Client: An arginine on a strand of my target, a spore coat protein from Actinomycetes, meets much of my nanobody's CDR3 loop.

The target sequence: MTRDFSFRGGLVGGRHGWTIGGEPDAPSRIDARPRLGDVEIWRFVVDLHHPVHLHLVDFRVLSRGGRAPAPHDVGRKDTVDLRPGEAVEVIARFDGYRGRYMFHCHNAEHEDMVMMANFETI

The starting nanobody: QVQLVQSGGGLVQAGGSLRLSCAASVRLSSLILMGWYRQAPGKQRELVADILDNGSTLYADSGKGRFTISRDNAKNTVYLQMNRLKPEDTAVYYCHAIPEDDLQDDAWGQGTQVTVSS

Backbone model:
Amino acid sequence: MTRDFSFRGGLVGGRHGWTIGGEPDAPSRIDARPRLGDVEIWRFVVDLHHPVHLHLVDFRVLSRGGRAPAPHDVGRKDTVDLRPGEAVEVIARFDGYRGRYMFHCHNAEHEDMVMMANFETI
Amino acid sequence: QVQLVQSGGGLVQAGGSLRLSCAASVRLSSLILMGWYRQAPGKQRELVADILDNGSTLYADSGKGRFTISRDNAKNTVYLQMNRLKPEDTAVYYCHAIPEDDLQDDAWGQGTQVTVSS
């Protein structure tokens, strides 16, 4: 499975907020349902600087800005730092237990403003 | 351990087509991902296309709409069909694979020169 997620600032209820996929977090919204044990490619696209963090799984960076990963991107990651206007592709195996988990901008201010999304391993 | 043997490539006029081939020494079911990278002189290696074992594909913008990645499980081979080639597609093309059992491991082909003349 290949999935795209955009991290953007914008208006949420008429106020400036932070979104993933055009939406602020909602407790019941599931933005992806990877099957347990499956491998997926996720593409993150950002408007501004956003460090992106996934719960549950480690991932490997496949590409950054269309190029092969930089030396600092090599290895197992749970967070990838994206610069303004950048796209990053990651590959991950969704192992562990079935459940609901988050992924979010790891900037403390953006996280406090609920720049979060959810996935459910099924 | 996984060996990738590339074939295809060569010199072609702008607007022409080439098909690159990459044969794996193992069944493709042992590989979670196969793909193509390229490196032009003086530039960083860049992604061209990836294909997962389930057939899902990812294309870099540089070749989107012109390049097609495909696989033939019976021949343990992955292909890159490159159409409407431009001089800026000139590069060494590398086949790449990731084993099913270790996402941190890599196999690389020997590289194939593609030269597109104007």

Consultant: That is target R60, contacted by binder I98, L103, D105 and D106. Nearby, binder E100 forms a salt bridge with target R93. Numbering is sequential along each chain, and all changes are in the binder. The structures are predictions, and every shift in binding is computed from them, not measured.

Client: What about I to L at position 32, I to Y at 98 and D to R at 102?

Consultant: This variant is predicted to bind far worse. I32 and I98 originally rest against target V39 and R60; with no reliable new pose, the cause is unclear.

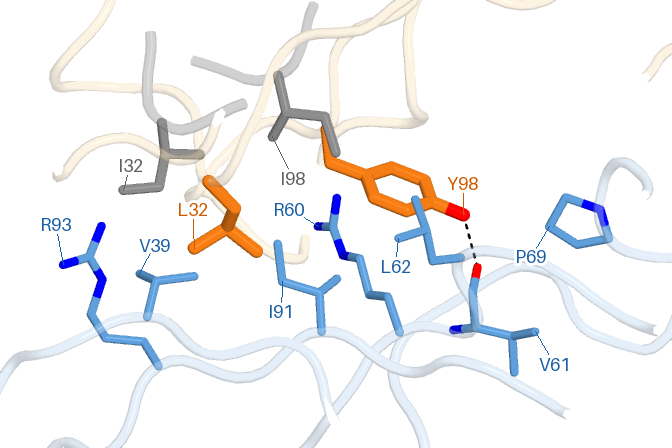
I to Y at 98 and I to L at 32 near target V39 and R60, with old side chains gray, new ones orange and target residues blue. Each close-up shows one of several predicted models, with close polar atoms joined by dashes; some don't hold up in repeat predictions, and the text doesn't count them.

Client: N to L at position 54, E to D at 100 and L to K at 103?

Consultant: The modelled interface deteriorates sharply. Placement becomes uncertain, perhaps because lysine brings positive charge where L103 lies against target A92 and R93.

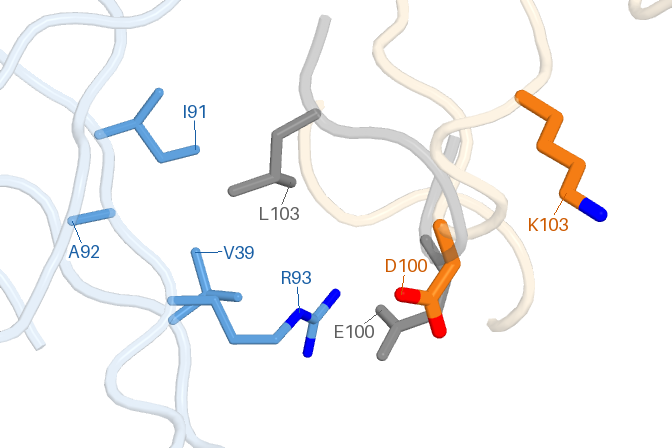
L to K at 103 and E to D at 100, overlaid on the baseline pose near target R93.

Client: L to A at position 52, with L to Y at both 58 and 103?

Consultant: That is expected to hurt badly, leaving no dependable pose. Alanine may sacrifice L52's packing on target I41, while the tyrosines may crowd target E89 and R93.

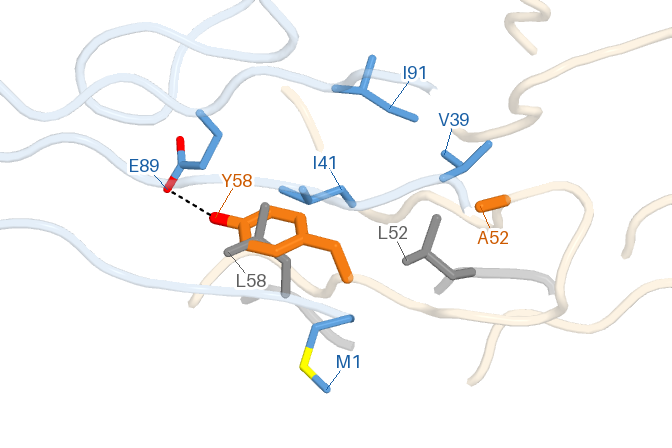
L to Y at 58 and L to A at 52, near target I41 and E89.

Client: L to N at position 33 and D to R at 102?

Consultant: The pair is predicted to be neutral, so the baseline stays. N33 packs against target I91, and previously unengaged position 102 pairs with target D95. Nearby positive charge on target R76 and lost backbone hydrogen bonds may offset this.

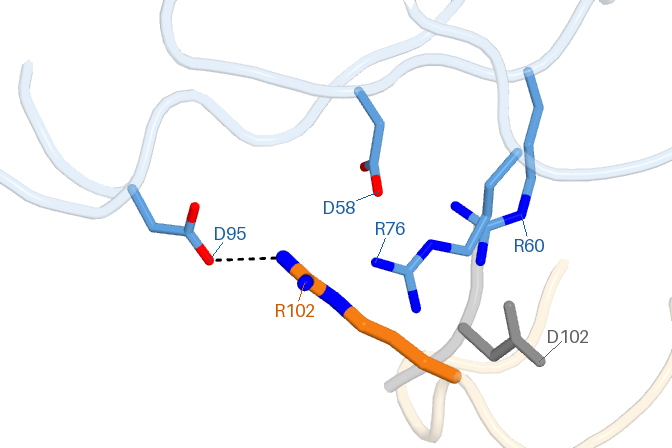
D to R at 102 near target R76 and D95, with the old binder overlaid on the new pose.

Client: L to V at position 52 and Q to W at 104?

Consultant: Predicted binding is worse. Valine still touches target I41, and tryptophan extends beyond target R76 to D58 and F59. However, binder Y37 and R45 lose their hydrogen bonds to the target backbone, which may outweigh the added packing.

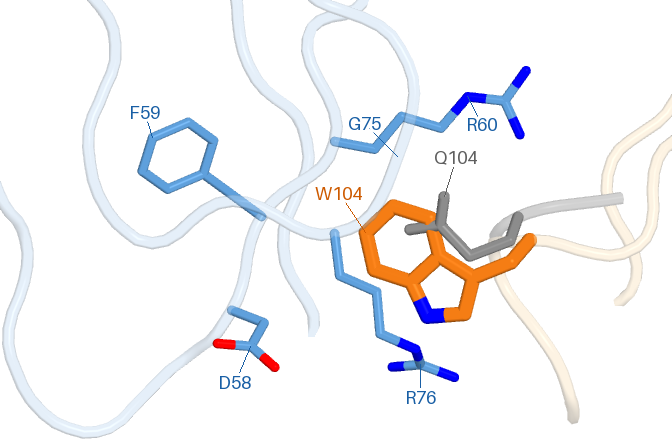
Q to W at 104, near target D58, F59 and R76.

Client: I to Y at position 98, Q to R at 104 and D to T at 106?

Consultant: These are predicted to destabilize the complex greatly. No clear arrangement emerges; plausibly, threonine forfeits the salt bridge to target R60 while arginine repels target R76.

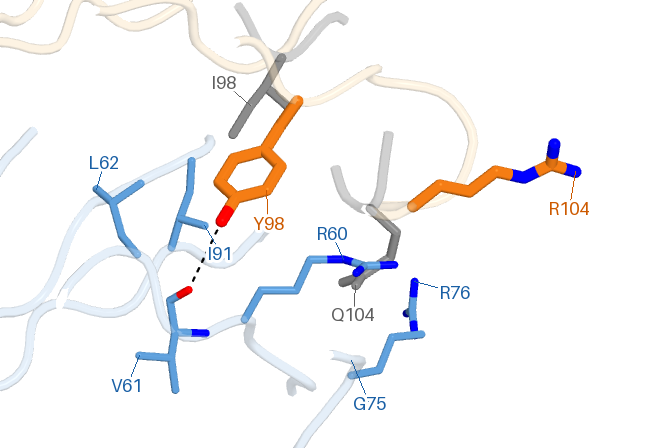
I to Y at 98 and Q to R at 104, near target R60 and R76.

Client: Q to E at position 104 and D to Q at 105?

Consultant: They are predicted to be strongly deleterious. The pose is unresolved, and the old contacts with target R76 and R60 don't explain why.

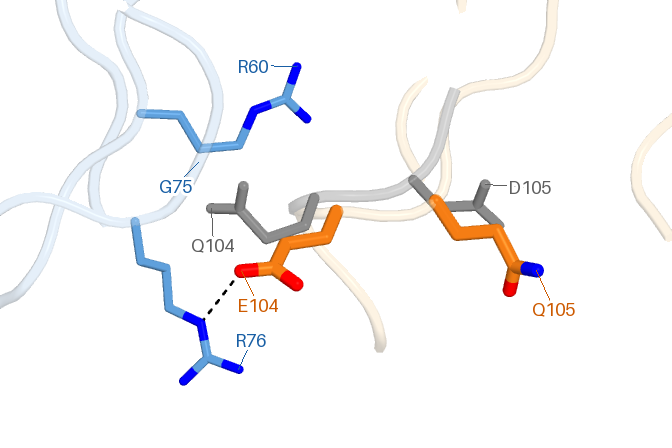
Q to E at 104 and D to Q at 105, near target R60 and R76.

Client: L to K at position 33, L to Q at 52 and D to E at 102?

Consultant: Much worse binding is predicted, without a trustworthy placement. Both leucines sit near target I41, on a hydrophobic patch that may disfavor these long polar replacements.

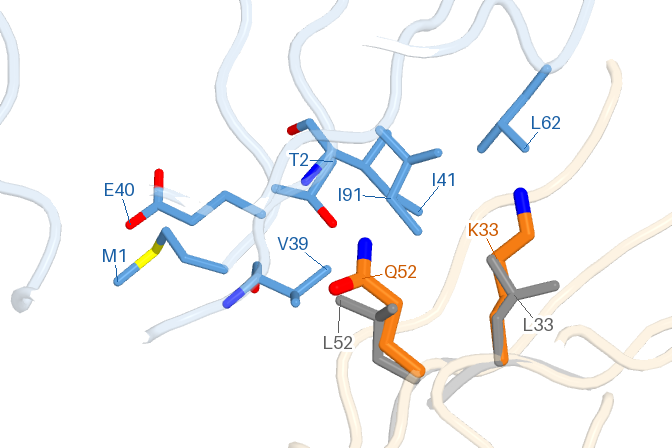
L to Q at 52 and L to K at 33, overlaid on the baseline pose near target I41 and I91.

Client: L to Y at positions 33 and 103, plus D to Y at 105?

Consultant: The modelled interface deteriorates severely, and the binder finds no definite position. Bulky rings might disturb the backbone hydrogen bonds from L103 and D105 to target R60.

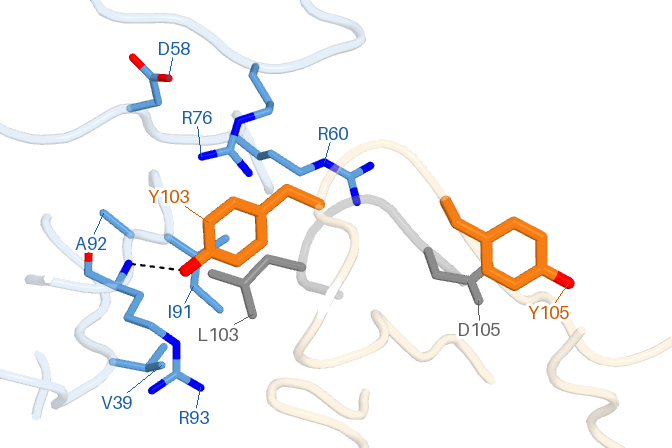
L to Y at 103 and D to Y at 105, near target R60 and R93.

Client: N to L at position 54, T to S at 57 and Q to D at 104?

Consultant: This is expected to hurt greatly, with no credible pose. N54 and T57 only graze the target, so suspicion falls on replacing Q104, which lies against target R76.

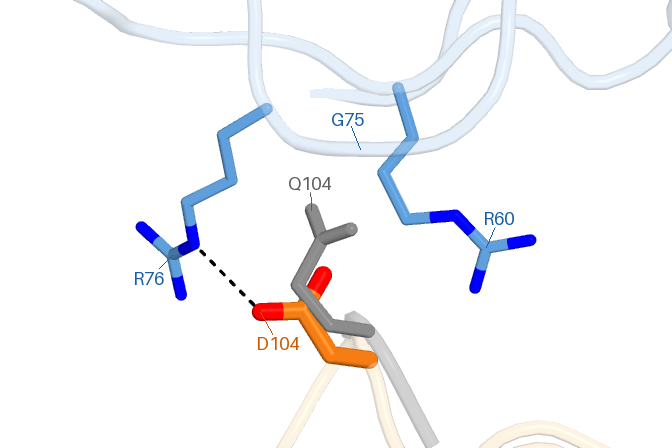
Q to D at 104, near target R60 and R76.

Client: D to N at position 50, L to K at 58 and E to D at 100?

Consultant: The modelled interface improves, and this becomes the baseline. Where leucine merely touches target E89, K58 forms a salt bridge and also reaches target T2 and I41. That is the likeliest benefit, though not isolated: D100 keeps the bridge to target R93, and position 50 still only brushes target L62.

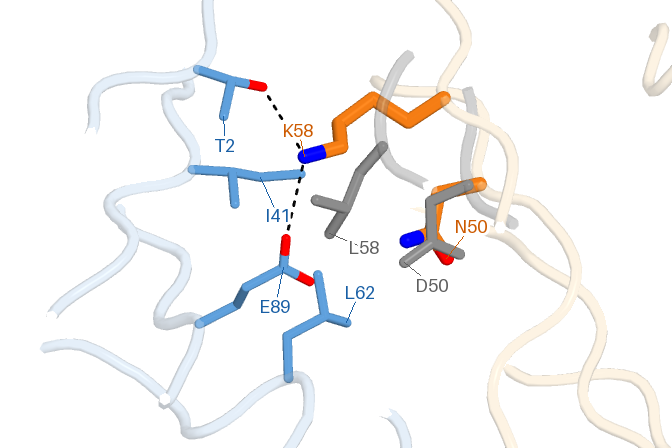
L to K at 58 and D to N at 50, near target E89 and L62.

Client: N to S at position 50, D to R at 102 and D to E at 106?

Consultant: Together they are predicted to be beneficial, and all carry forward. Position 102 trades its salt bridge with target R76 for one with target D95, adding a backbone hydrogen bond to R76. E106 loses the bridge to target R60, and S50 stays marginal. These mixed contacts don't clearly explain the gain.

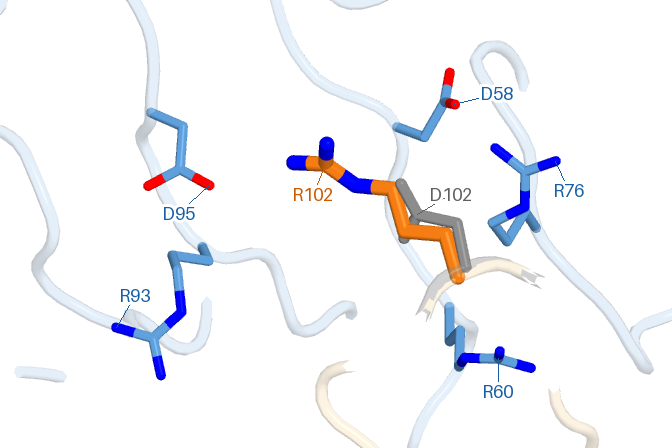
D to R at 102, near target R76 and D95.

Client: I to L at position 32, S to N at 50 and I to Y at 98?

Consultant: This variant is predicted to bind worse. Y98 adds a hydrogen bond to the backbone of target V61, but position 32 leaves target V39 and I91 for R93, and binder L47 loses target L62. Lost hydrophobic packing may dominate.

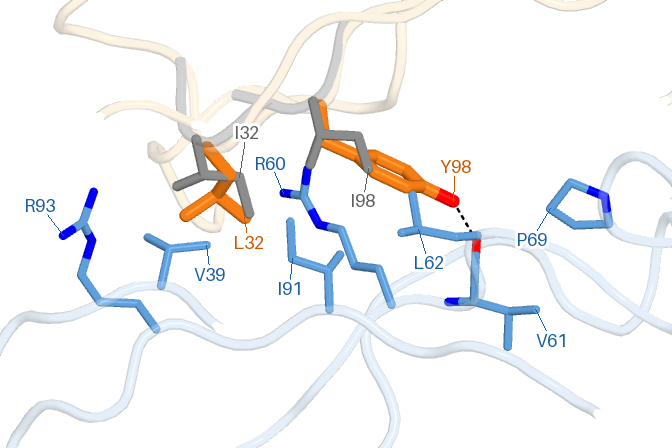
I to Y at 98 and I to L at 32, near target V39, V61 and I91.

Client: L to R at position 33, H to V at 96 and D to Q at 100?

Consultant: These are predicted to destabilize the complex severely, leaving its geometry uncertain. Arginine puts charge where leucine meets target L62 and I91, and glutamine cannot keep the salt bridge to target R93; either could matter.

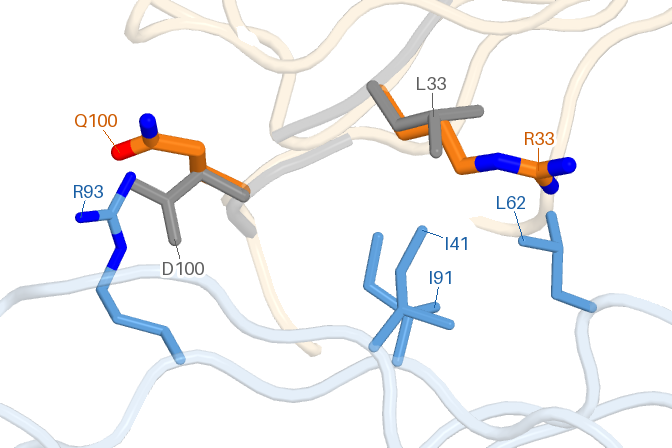
L to R at 33 and D to Q at 100, overlaid on the baseline pose near target I91 and R93.

Client: L to N at position 33 and I to Y at 98?

Consultant: The pair is expected to help, and joins the baseline. Tyrosine retains packing on target R60, adds V61 and I91, and hydrogen-bonds to V61's backbone. N33 keeps target I91 but releases L62. Since Y98 also appears in poorer variants, its value seems to depend on the accompanying changes.

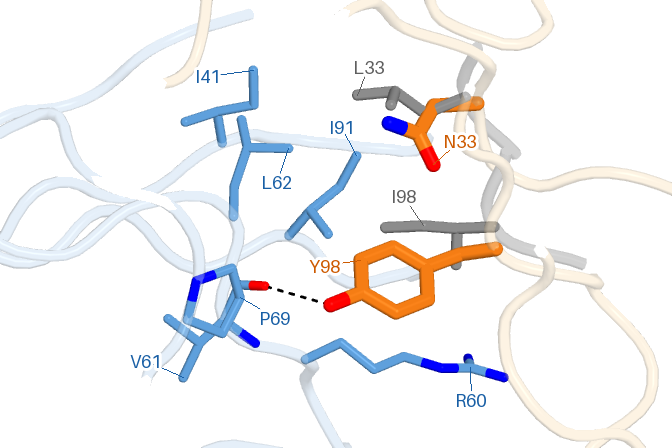
I to Y at 98 and L to N at 33, near target R60, V61 and I91.

Client: S to K at position 50, D to F at 53 and K to R at 58?

Consultant: Far worse binding is predicted, with no convincing pose. Phenylalanine removes D53's salt bridge to target R93, and arginine may fit poorly where K58 nestles among target I41, L62 and E89.

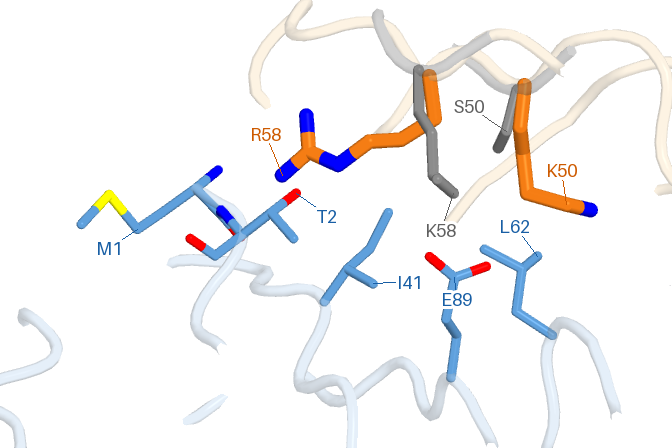
K to R at 58 and S to K at 50, overlaid on the baseline pose near target L62 and E89.

Client: L to F at position 52, D to N at 53 and Y to V at 98?

Consultant: That is predicted to be highly deleterious. The binder cannot be placed reliably, possibly because it lacks both D53's charge beside target R93 and the tyrosine's hydrogen bond to target V61.

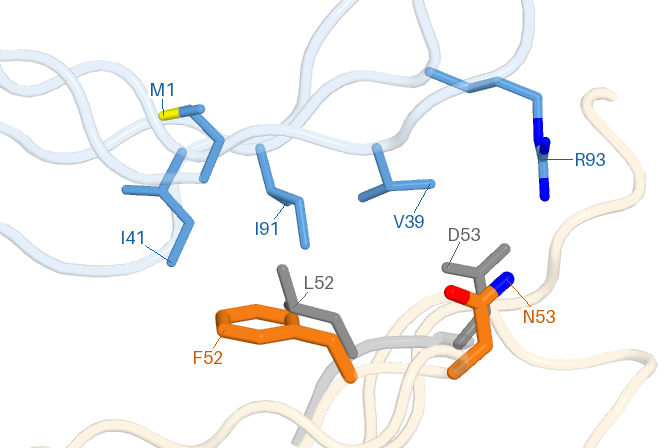
L to F at 52 and D to N at 53, near target V39, I41 and R93.

Client: N to M at position 33 and S to F at 50?

Consultant: The modelled interface deteriorates. Both larger side chains now press on target L62, but binder L47 and K58 lose it, suggesting that the newcomers displace useful packing.

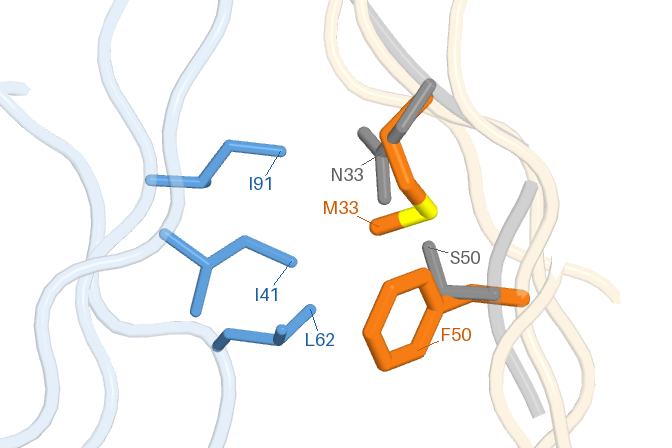
N to M at 33 and S to F at 50, near target I41, L62 and I91.

Client: Which design comes out best, and what does this target want?

Consultant: The baseline carrying N33, S50, K58, Y98, D100, R102 and E106 is predicted to bind far better than the start, with moderate confidence in its interface.

Its sequence: QVQLVQSGGGLVQAGGSLRLSCAASVRLSSLINMGWYRQAPGKQRELVASILDNGSTKYADSGKGRFTISRDNAKNTVYLQMNRLKPEDTAVYYCHAYPDDRLQDEAWGQGTQVTVSS

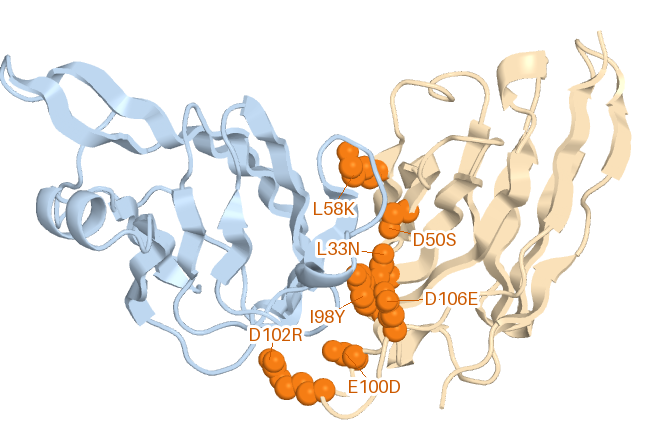
The final complex, target pale blue and binder pale orange, with changed side chains as orange spheres.

Consultant: The predictions favor aliphatic I32 and L52 on the target's V39, I41 and I91 patch, and Y98, accompanied by N33, reaching the backbone of target V61. Around these, they favor complementary charges: acidic D53 and D100 at target R93, K58 at target E89, and R102 near a target aspartate, D58 in the final model. Framework Y37, Q44, R45 and L47 hold the target stretch from L62 to A68 through hydrogen bonds and packing.

They disfavor bulk at binder position 50, positive charge at 33, neutralizing 53 or 100, and replacing L103 or Q104. Because the changes come in groups, each preference remains an inference.